# Fitting a minibinder to methylmalonyl-CoA epimerase

The binder covers a patch of bacterial methylmalonyl-CoA epimerase where loops, strands and helices meet, presenting nonpolar side chains, exposed backbone and charged groups. All structures and binding effects described here come from a predictive model, not from the laboratory.

Target sequence: MLGQLNHVAIAVPNVREAGEMYRTKFGAKVSDAVPQPDHGVTTVFVDLGNTKLELLEPLGENSPIAGFLAKNPRGGIHHVCIEVDDIDAACEQVTSEGITITGTGKPRVGAHGKPVVFLHPKDLYGTLVELEQA

Starting binder, 79 residues: QESEEFSEARLRREFEALGDDVERRKRALERLLSRARTARQRRRAFRVLLQTMGWMGLAGYEDFKELYARAARRAARNQ

The predicted pose of the binder on its target:
Amino acid sequence: MLGQLNHVAIAVPNVREAGEMYRTKFGAKVSDAVPQPDHGVTTVFVDLGNTKLELLEPLGENSPIAGFLAKNPRGGIHHVCIEVDDIDAACEQVTSEGITITGTGKPRVGAHGKPVVFLHPKDLYGTLVELEQA
Amino acid sequence: QESEEFSEARLRREFEALGDDVERRKRALERLLSRARTARQRRRAFRVLLQTMGWMGLAGYEDFKELYARAARRAARNQ
Repeated sequence: MLGQLNHVAIAVPNVREAGEMYRTKFGAKVSDAVPQPDHGVTTVFVDLGNTKLELLEPLGENSPIAGFLAKNPRGGIHHVCIEVDDIDAACEQVTSEGITITGTGKPRVGAHGKPVVFLHPKDLYGTLVELEQA
Repeated sequence: QESEEFSEARLRREFEALGDDVERRKRALERLLSRARTARQRRRAFRVLLQTMGWMGLAGYEDFKELYARAARRAARNQ
């Protein structure tokens, strides 16, 4: 069921500064910063060819990553996102294996416009895993 | 007394005790929103919920937003 690694999400205090660091020090292809106020973040993508890093900065006073950065003020890997061919079938399979889907347990449209779920890190060796419909 | 329930310190203590438990946080938010009398109380509850949640904040965000939006719509109808 698991397909390509869509992205590794990294929470940072300043996405433009972090993106510029990747561009200048690693010669990486780095996108413009994109505000996503409905999702409480500003994003910058670092394109690696085979996947991407998604740099996330809090946007607004109600950002869903504010707590993470309060505990990790220099930043850090927040989650990994792996594509699946059929998000509904993937939800059924992970649940049957005893893996906890967070929230309602149902896919919702994520910041990238695709249905996603998050898998609880207690079942994944402390890693927050996002599954995204390909 | 009402304002104490919605004080920053009380809200932080309550939500921090719930850790990253999305379902318990949803229930707590729903209860607080049903008792809130002002937009400021609703905004504070929502903000503190997210500020005290660790990495799972992103995982629950759409559900928390829907609860908040629903409460705001109810309050607008009562005006």

Each design is compared with the parent sequence, the best found so far. Substituted residues always belong to the binder, and their contact partners to the target.

## Helix 4 and neighbouring helix 3

Problem: Glu62 hydrogen-bonds to target His39 and rests against Arg108. Is glutamate 62 to alanine expected to increase affinity?

Solution: Yes, an increase is expected, and the substitution is kept. Ala62 retains only the Arg108 contact. Alanine's helix preference may outweigh the lost hydrogen bond.

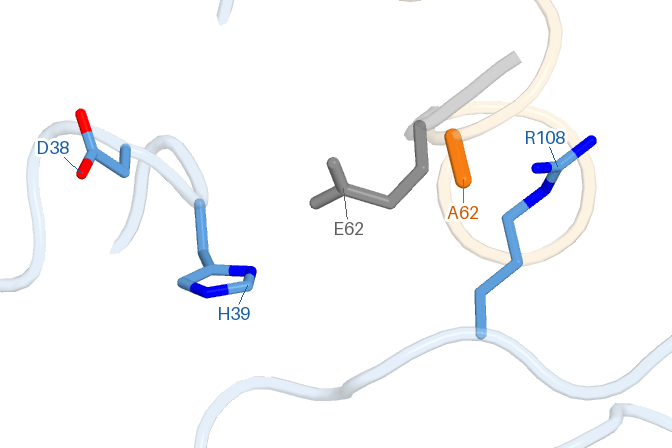
Glutamate 62 (gray) to alanine (orange), with target Asp38, His39 and Arg108 (blue). These views use one predicted model apiece and draw its polar contacts as dashes; only those that persist from model to model count as bonds in the text.

Problem: Trp55 touches target Phe68, His78, Pro121, Thr127 and Leu128, hydrogen-bonding to His78. May I ask whether tryptophan 55 to isoleucine is bad news for predicted binding?

Solution: No, it is good news, and the substitution carries forward. Ile55 keeps Phe68, His78 and Leu128 without the hydrogen bonds. A smaller hydrophobe may settle more easily here.

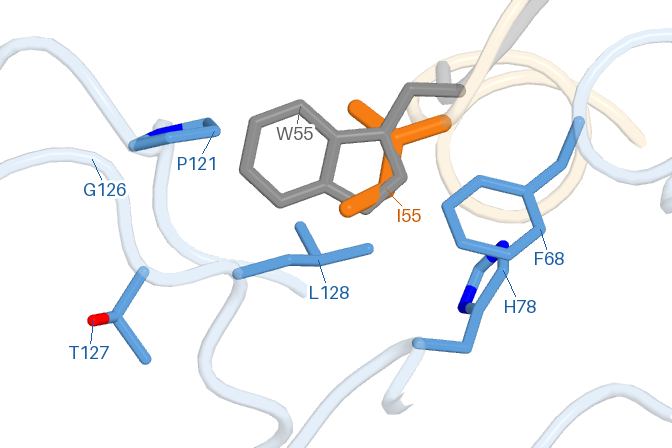
Tryptophan 55 to isoleucine, with target Phe68, His78, Pro121 and Leu128.

Problem: Ala59 lies against target Thr102 and Phe118, its backbone hydrogen-bonded to Thr102. Is predicted binding preserved with alanine 59 to glutamine?

Solution: No, it is greatly reduced. Gln59 keeps both partners, but binder Leu58 and Asp63 lose hydrogen bonds, suggesting that the longer side chain displaces the helix.

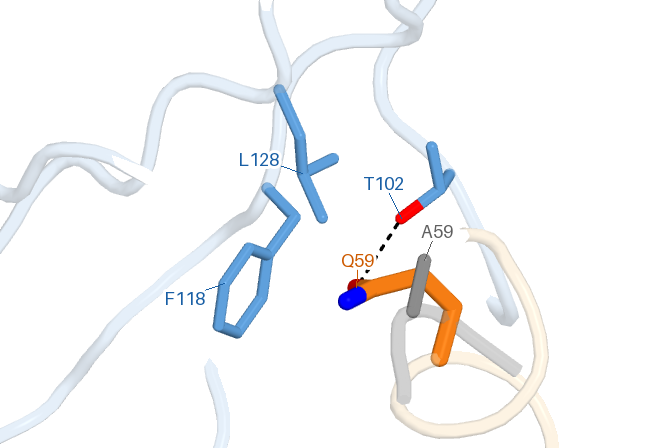
Alanine 59 to glutamine, with target Thr102, Phe118 and Leu128.

Problem: Arg47 leans on target Glu61. How does arginine 47 to glutamine compare with the parent sequence?

Solution: It probably underperforms. Gln47 hydrogen-bonds to Glu61, but a positive charge may suit that acidic neighbour better.

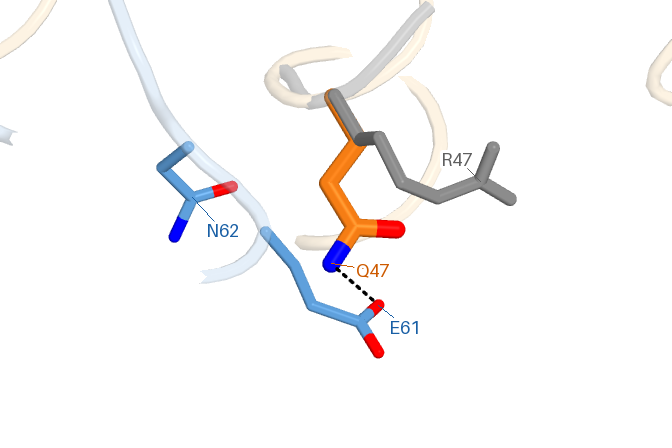
Arginine 47 to glutamine, with target Glu61 and Asn62.

Problem: Gln51 grazes target Glu61, Ala66 and Gly67; Met56 touches Thr102, His120 and Pro121; Tyr61 contacts His39, Asn62 and Pro64. Do glutamine 51 to glutamate, methionine 56 to tryptophan and tyrosine 61 to methionine together improve predicted binding?

Solution: No, it declines sharply. No reliable binding arrangement emerges, and no single substitution can be blamed.

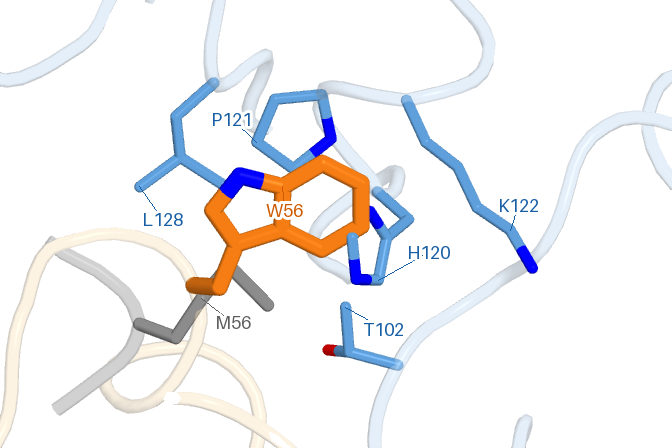
Methionine 56 to tryptophan, overlaid on the parent's pose, with target Thr102, His120 and Pro121.

Problem: Gly57 just reaches target Pro64. Is glycine 57 to serine expected to raise affinity?

Solution: No; a large decrease is expected. Ser57 hydrogen-bonds to Pro64's backbone, but binder Leu50, Leu58 and Asp63 lose hydrogen bonds. There may be too little room for a side chain.

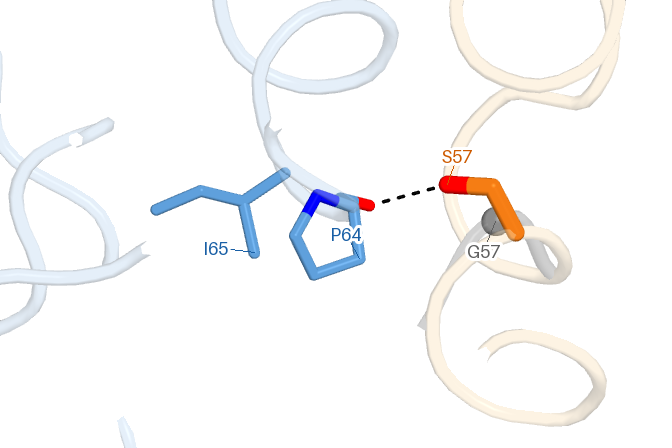
Glycine 57 to serine, with target Pro64 and Ile65.

## The connecting loop and its flanks

Problem: Thr52, ending helix 3, brushes target Lys71. Is threonine 52 to glutamate bad news for predicted binding?

Solution: Yes, very bad news. Glu52 finds no stable partner, and binder Leu50 loses its backbone bond to target Gly67. A nearby opposite charge does not guarantee a salt bridge.

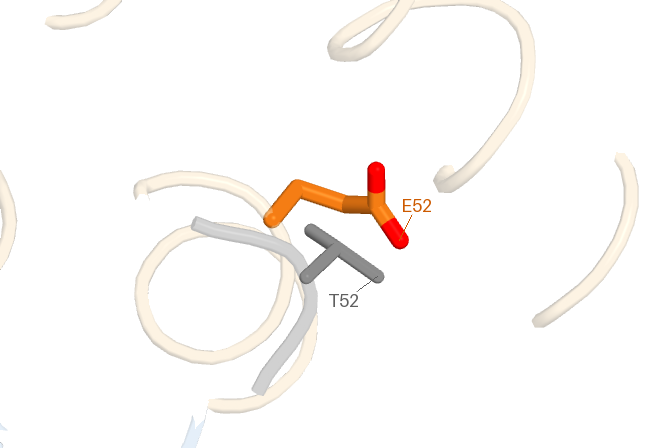
Threonine 52 to glutamate, with no target residue close enough to draw.

Problem: Met53 skims target Gly67, Phe68 and Lys71; Tyr61 contacts His39, Asn62 and Pro64; Asp63 hydrogen-bonds to Thr104 and forms a salt bridge with Arg108. Does predicted binding survive methionine 53 to glutamine, tyrosine 61 to arginine and aspartate 63 to glutamate?

Solution: No, it falls steeply, and the binder's placement becomes uncertain. The individual effects cannot be separated.

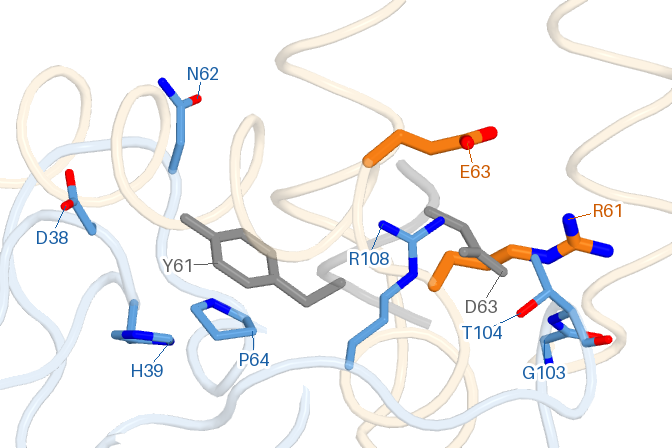
Tyrosine 61 to arginine and aspartate 63 to glutamate, overlaid on the parent's pose, with target His39, Pro64 and Arg108.

Problem: Leu58 nestles against target Pro64, His78 and Phe118, sharing a backbone hydrogen bond with Pro64. How does leucine 58 to valine fare?

Solution: It probably underperforms the parent sequence. Val58 keeps those neighbours but loses the bond, and binder Ala59 loses Phe118. Shorter and branched nearer the backbone, valine may seat the helix differently.

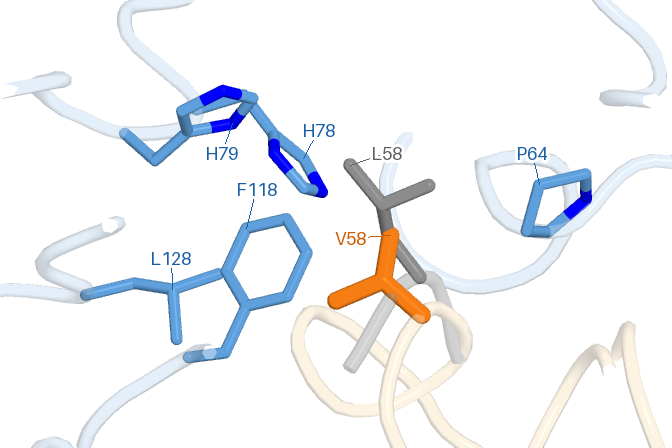
Leucine 58 to valine, with target Pro64, His78 and Phe118.

Problem: Met53, in the loop, lightly touches target Gly67, Phe68 and Lys71. Could you tell me whether methionine 53 to serine improves predicted binding?

Solution: No, it declines. Ser53 grazes only Gly67, so methionine's nonpolar reach may matter.

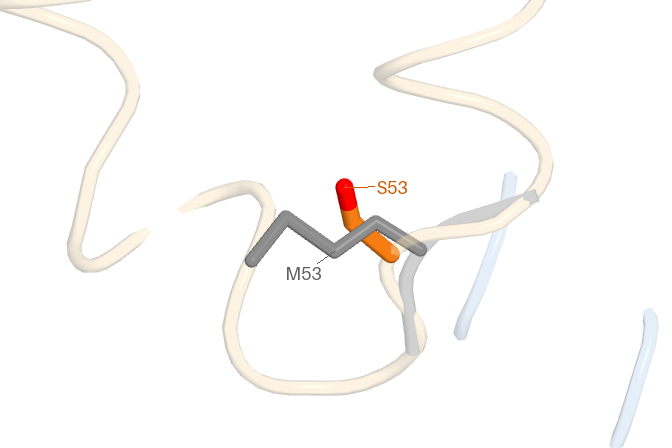
Methionine 53 to serine, with no target residue close enough to draw.

Problem: Leu50 touches target Asn62 and Ser63, sharing a backbone bond with Gly67. Is leucine 50 to isoleucine expected to increase affinity?

Solution: No; a decrease is expected. Ile50 retains only Asn62, perhaps because branching beside the backbone fits this target loop poorly.

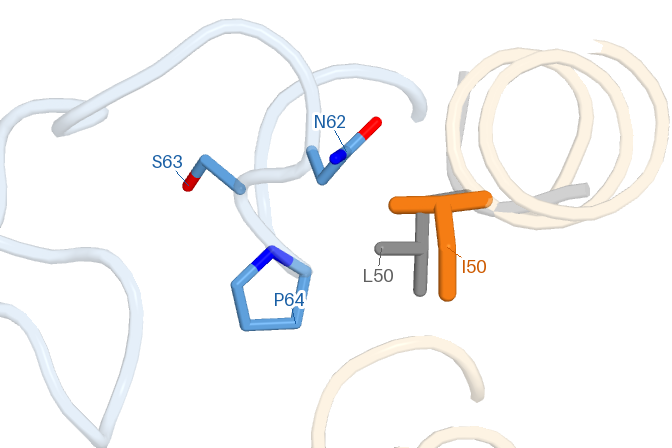
Leucine 50 to isoleucine, with target Asn62, Ser63 and Pro64.

Problem: Met53 sits at the edge of target Gly67, Phe68 and Lys71. Is methionine 53 to glutamate bad news for predicted binding?

Solution: Yes, severely so. Glu53 still grazes Gly67 and Phe68, but binder Leu58 and Ala59 lose backbone bonds. Charge may be unwelcome beside the aromatic ring.

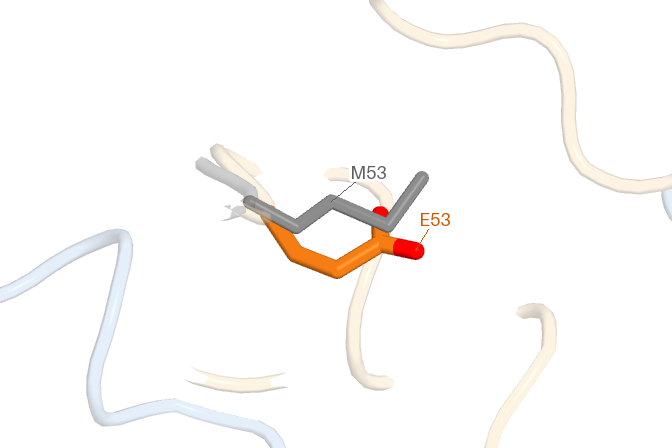
Methionine 53 to glutamate, with no target residue close enough to draw.

Problem: Lys26 skims target Gly103 and Thr104, while Gln51 and Met53 brush the stretch around Gly67. Is predicted binding preserved with lysine 26 to asparagine, glutamine 51 to glycine and methionine 53 to glutamine?

Solution: No, it is greatly reduced. Only faint contacts disappear, which hardly explains the drop. Glycine might destabilize helix 3, but its effect is not isolated.

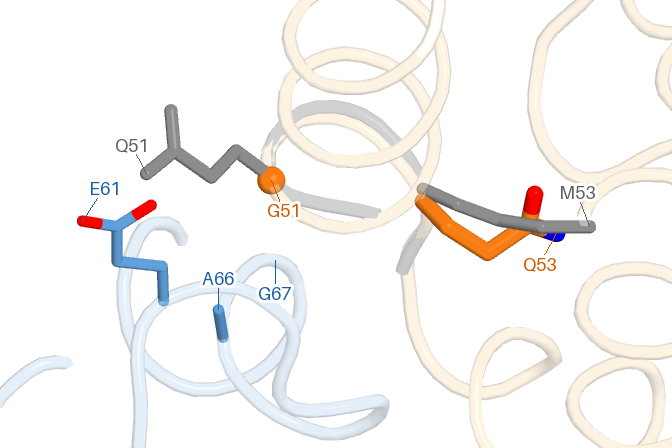
Glutamine 51 to glycine and methionine 53 to glutamine, with target Glu61, Ala66 and Gly67.

## The helix faces against target Asn62 and Phe118

Problem: Leu50 rests on target Asn62 and Ser63. How does leucine 50 to glutamate compare with the parent sequence?

Solution: It probably underperforms. Glu50 keeps Asn62 and the Gly67 backbone bond but trades Ser63 for Pro64. Partly shielding a charge from water may be costly.

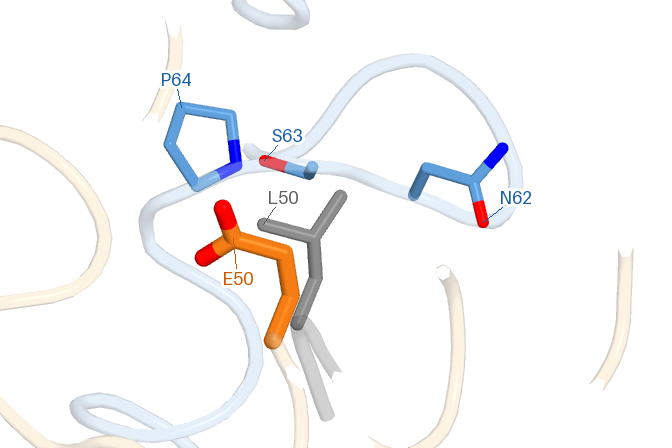
Leucine 50 to glutamate, with target Asn62, Ser63 and Pro64.

Problem: Val22 grazes target Gly103; Met53 brushes Gly67, Phe68 and Lys71; Leu58 contacts Pro64, His78 and Phe118. Do valine 22 to threonine, methionine 53 to serine and leucine 58 to arginine improve predicted binding?

Solution: No, it declines steeply, leaving no dependable pose. Ser53 is already unfavorable alone, and burying arginine may add to the cost.

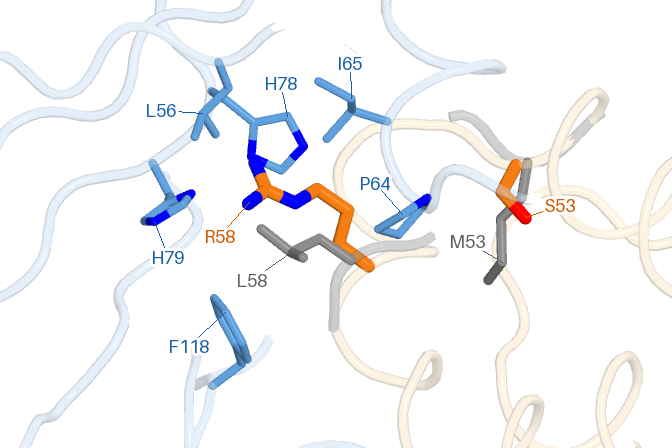
Leucine 58 to arginine and methionine 53 to serine, overlaid on the parent's pose, with target Pro64, His78 and Phe118.

Problem: Ala59 touches target Thr102 and Phe118. Is alanine 59 to leucine expected to raise affinity?

Solution: No; a large decrease is expected, and the binder cannot be placed reliably. Taken with the glutamine result, this suggests a size limit regardless of polarity.

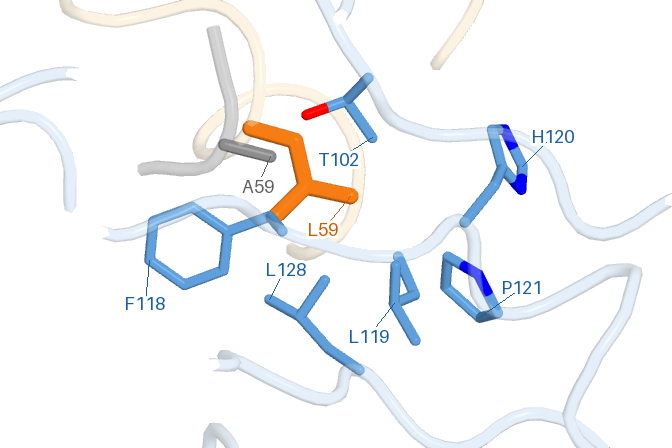
Alanine 59 to leucine, overlaid on the parent's pose, with target Thr102, Phe118 and Leu128.

Problem: Phe46 touches target Asn62; Leu50 contacts Asn62, Ser63 and Gly67; Ala59 meets Thr102 and Phe118. Are phenylalanine 46 to leucine, leucine 50 to phenylalanine and alanine 59 to proline bad news for predicted binding?

Solution: No, together they are good news, and all are kept. Leu46 retains Asn62, Phe50 adds Pro64, and Pro59 adds Leu128, although several hydrogen bonds vanish. Broader nonpolar contact may compensate, but no substitution earns the credit alone.

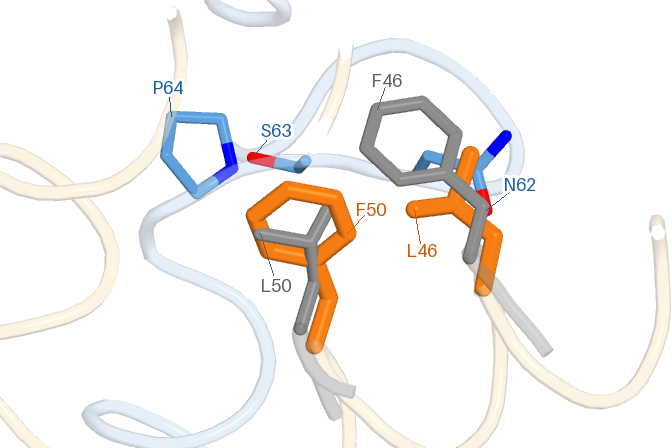
Leucine 50 to phenylalanine and phenylalanine 46 to leucine, with target Asn62, Ser63 and Pro64.

## The whole interface

The best design carries Leu46, Phe50, Ile55, Pro59 and Ala62. It is predicted to bind far better than the start, with a confidently modelled interface.

Final sequence: QESEEFSEARLRREFEALGDDVERRKRALERLLSRARTARQRRRALRVLFQTMGIMGLPGYADFKELYARAARRAARNQ

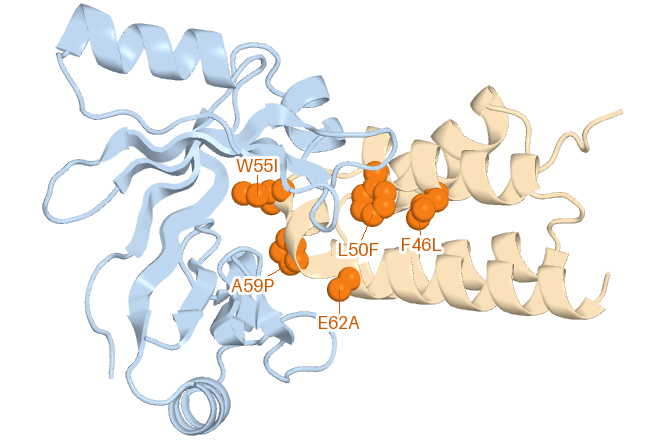
The final complex, with the target pale blue, the binder pale orange and substituted side chains as orange spheres.

The predictions favor a nonpolar face on binder helix 4: Ile55 against target Phe68, His78 and Leu128; Met56 against His120 and Pro121; Leu58 against Pro64 and Phe118; and compact proline or alanine at 59. Alongside these, they favor glycine at 57 and alanine at 62. Binder Tyr61 on target His39 and binder Asp63 paired with target Arg108 persist, though, like Met56, neither is tested alone.

On helix 3 and the loop, they favor positive Arg47 near target Glu61, leucine or (in combination) phenylalanine at 50, threonine at 52 and methionine at 53. They disfavor glutamate at 50, 52 or 53, branching beside the backbone at 50 or 58, serine at 53 or 57, and long side chains at 59.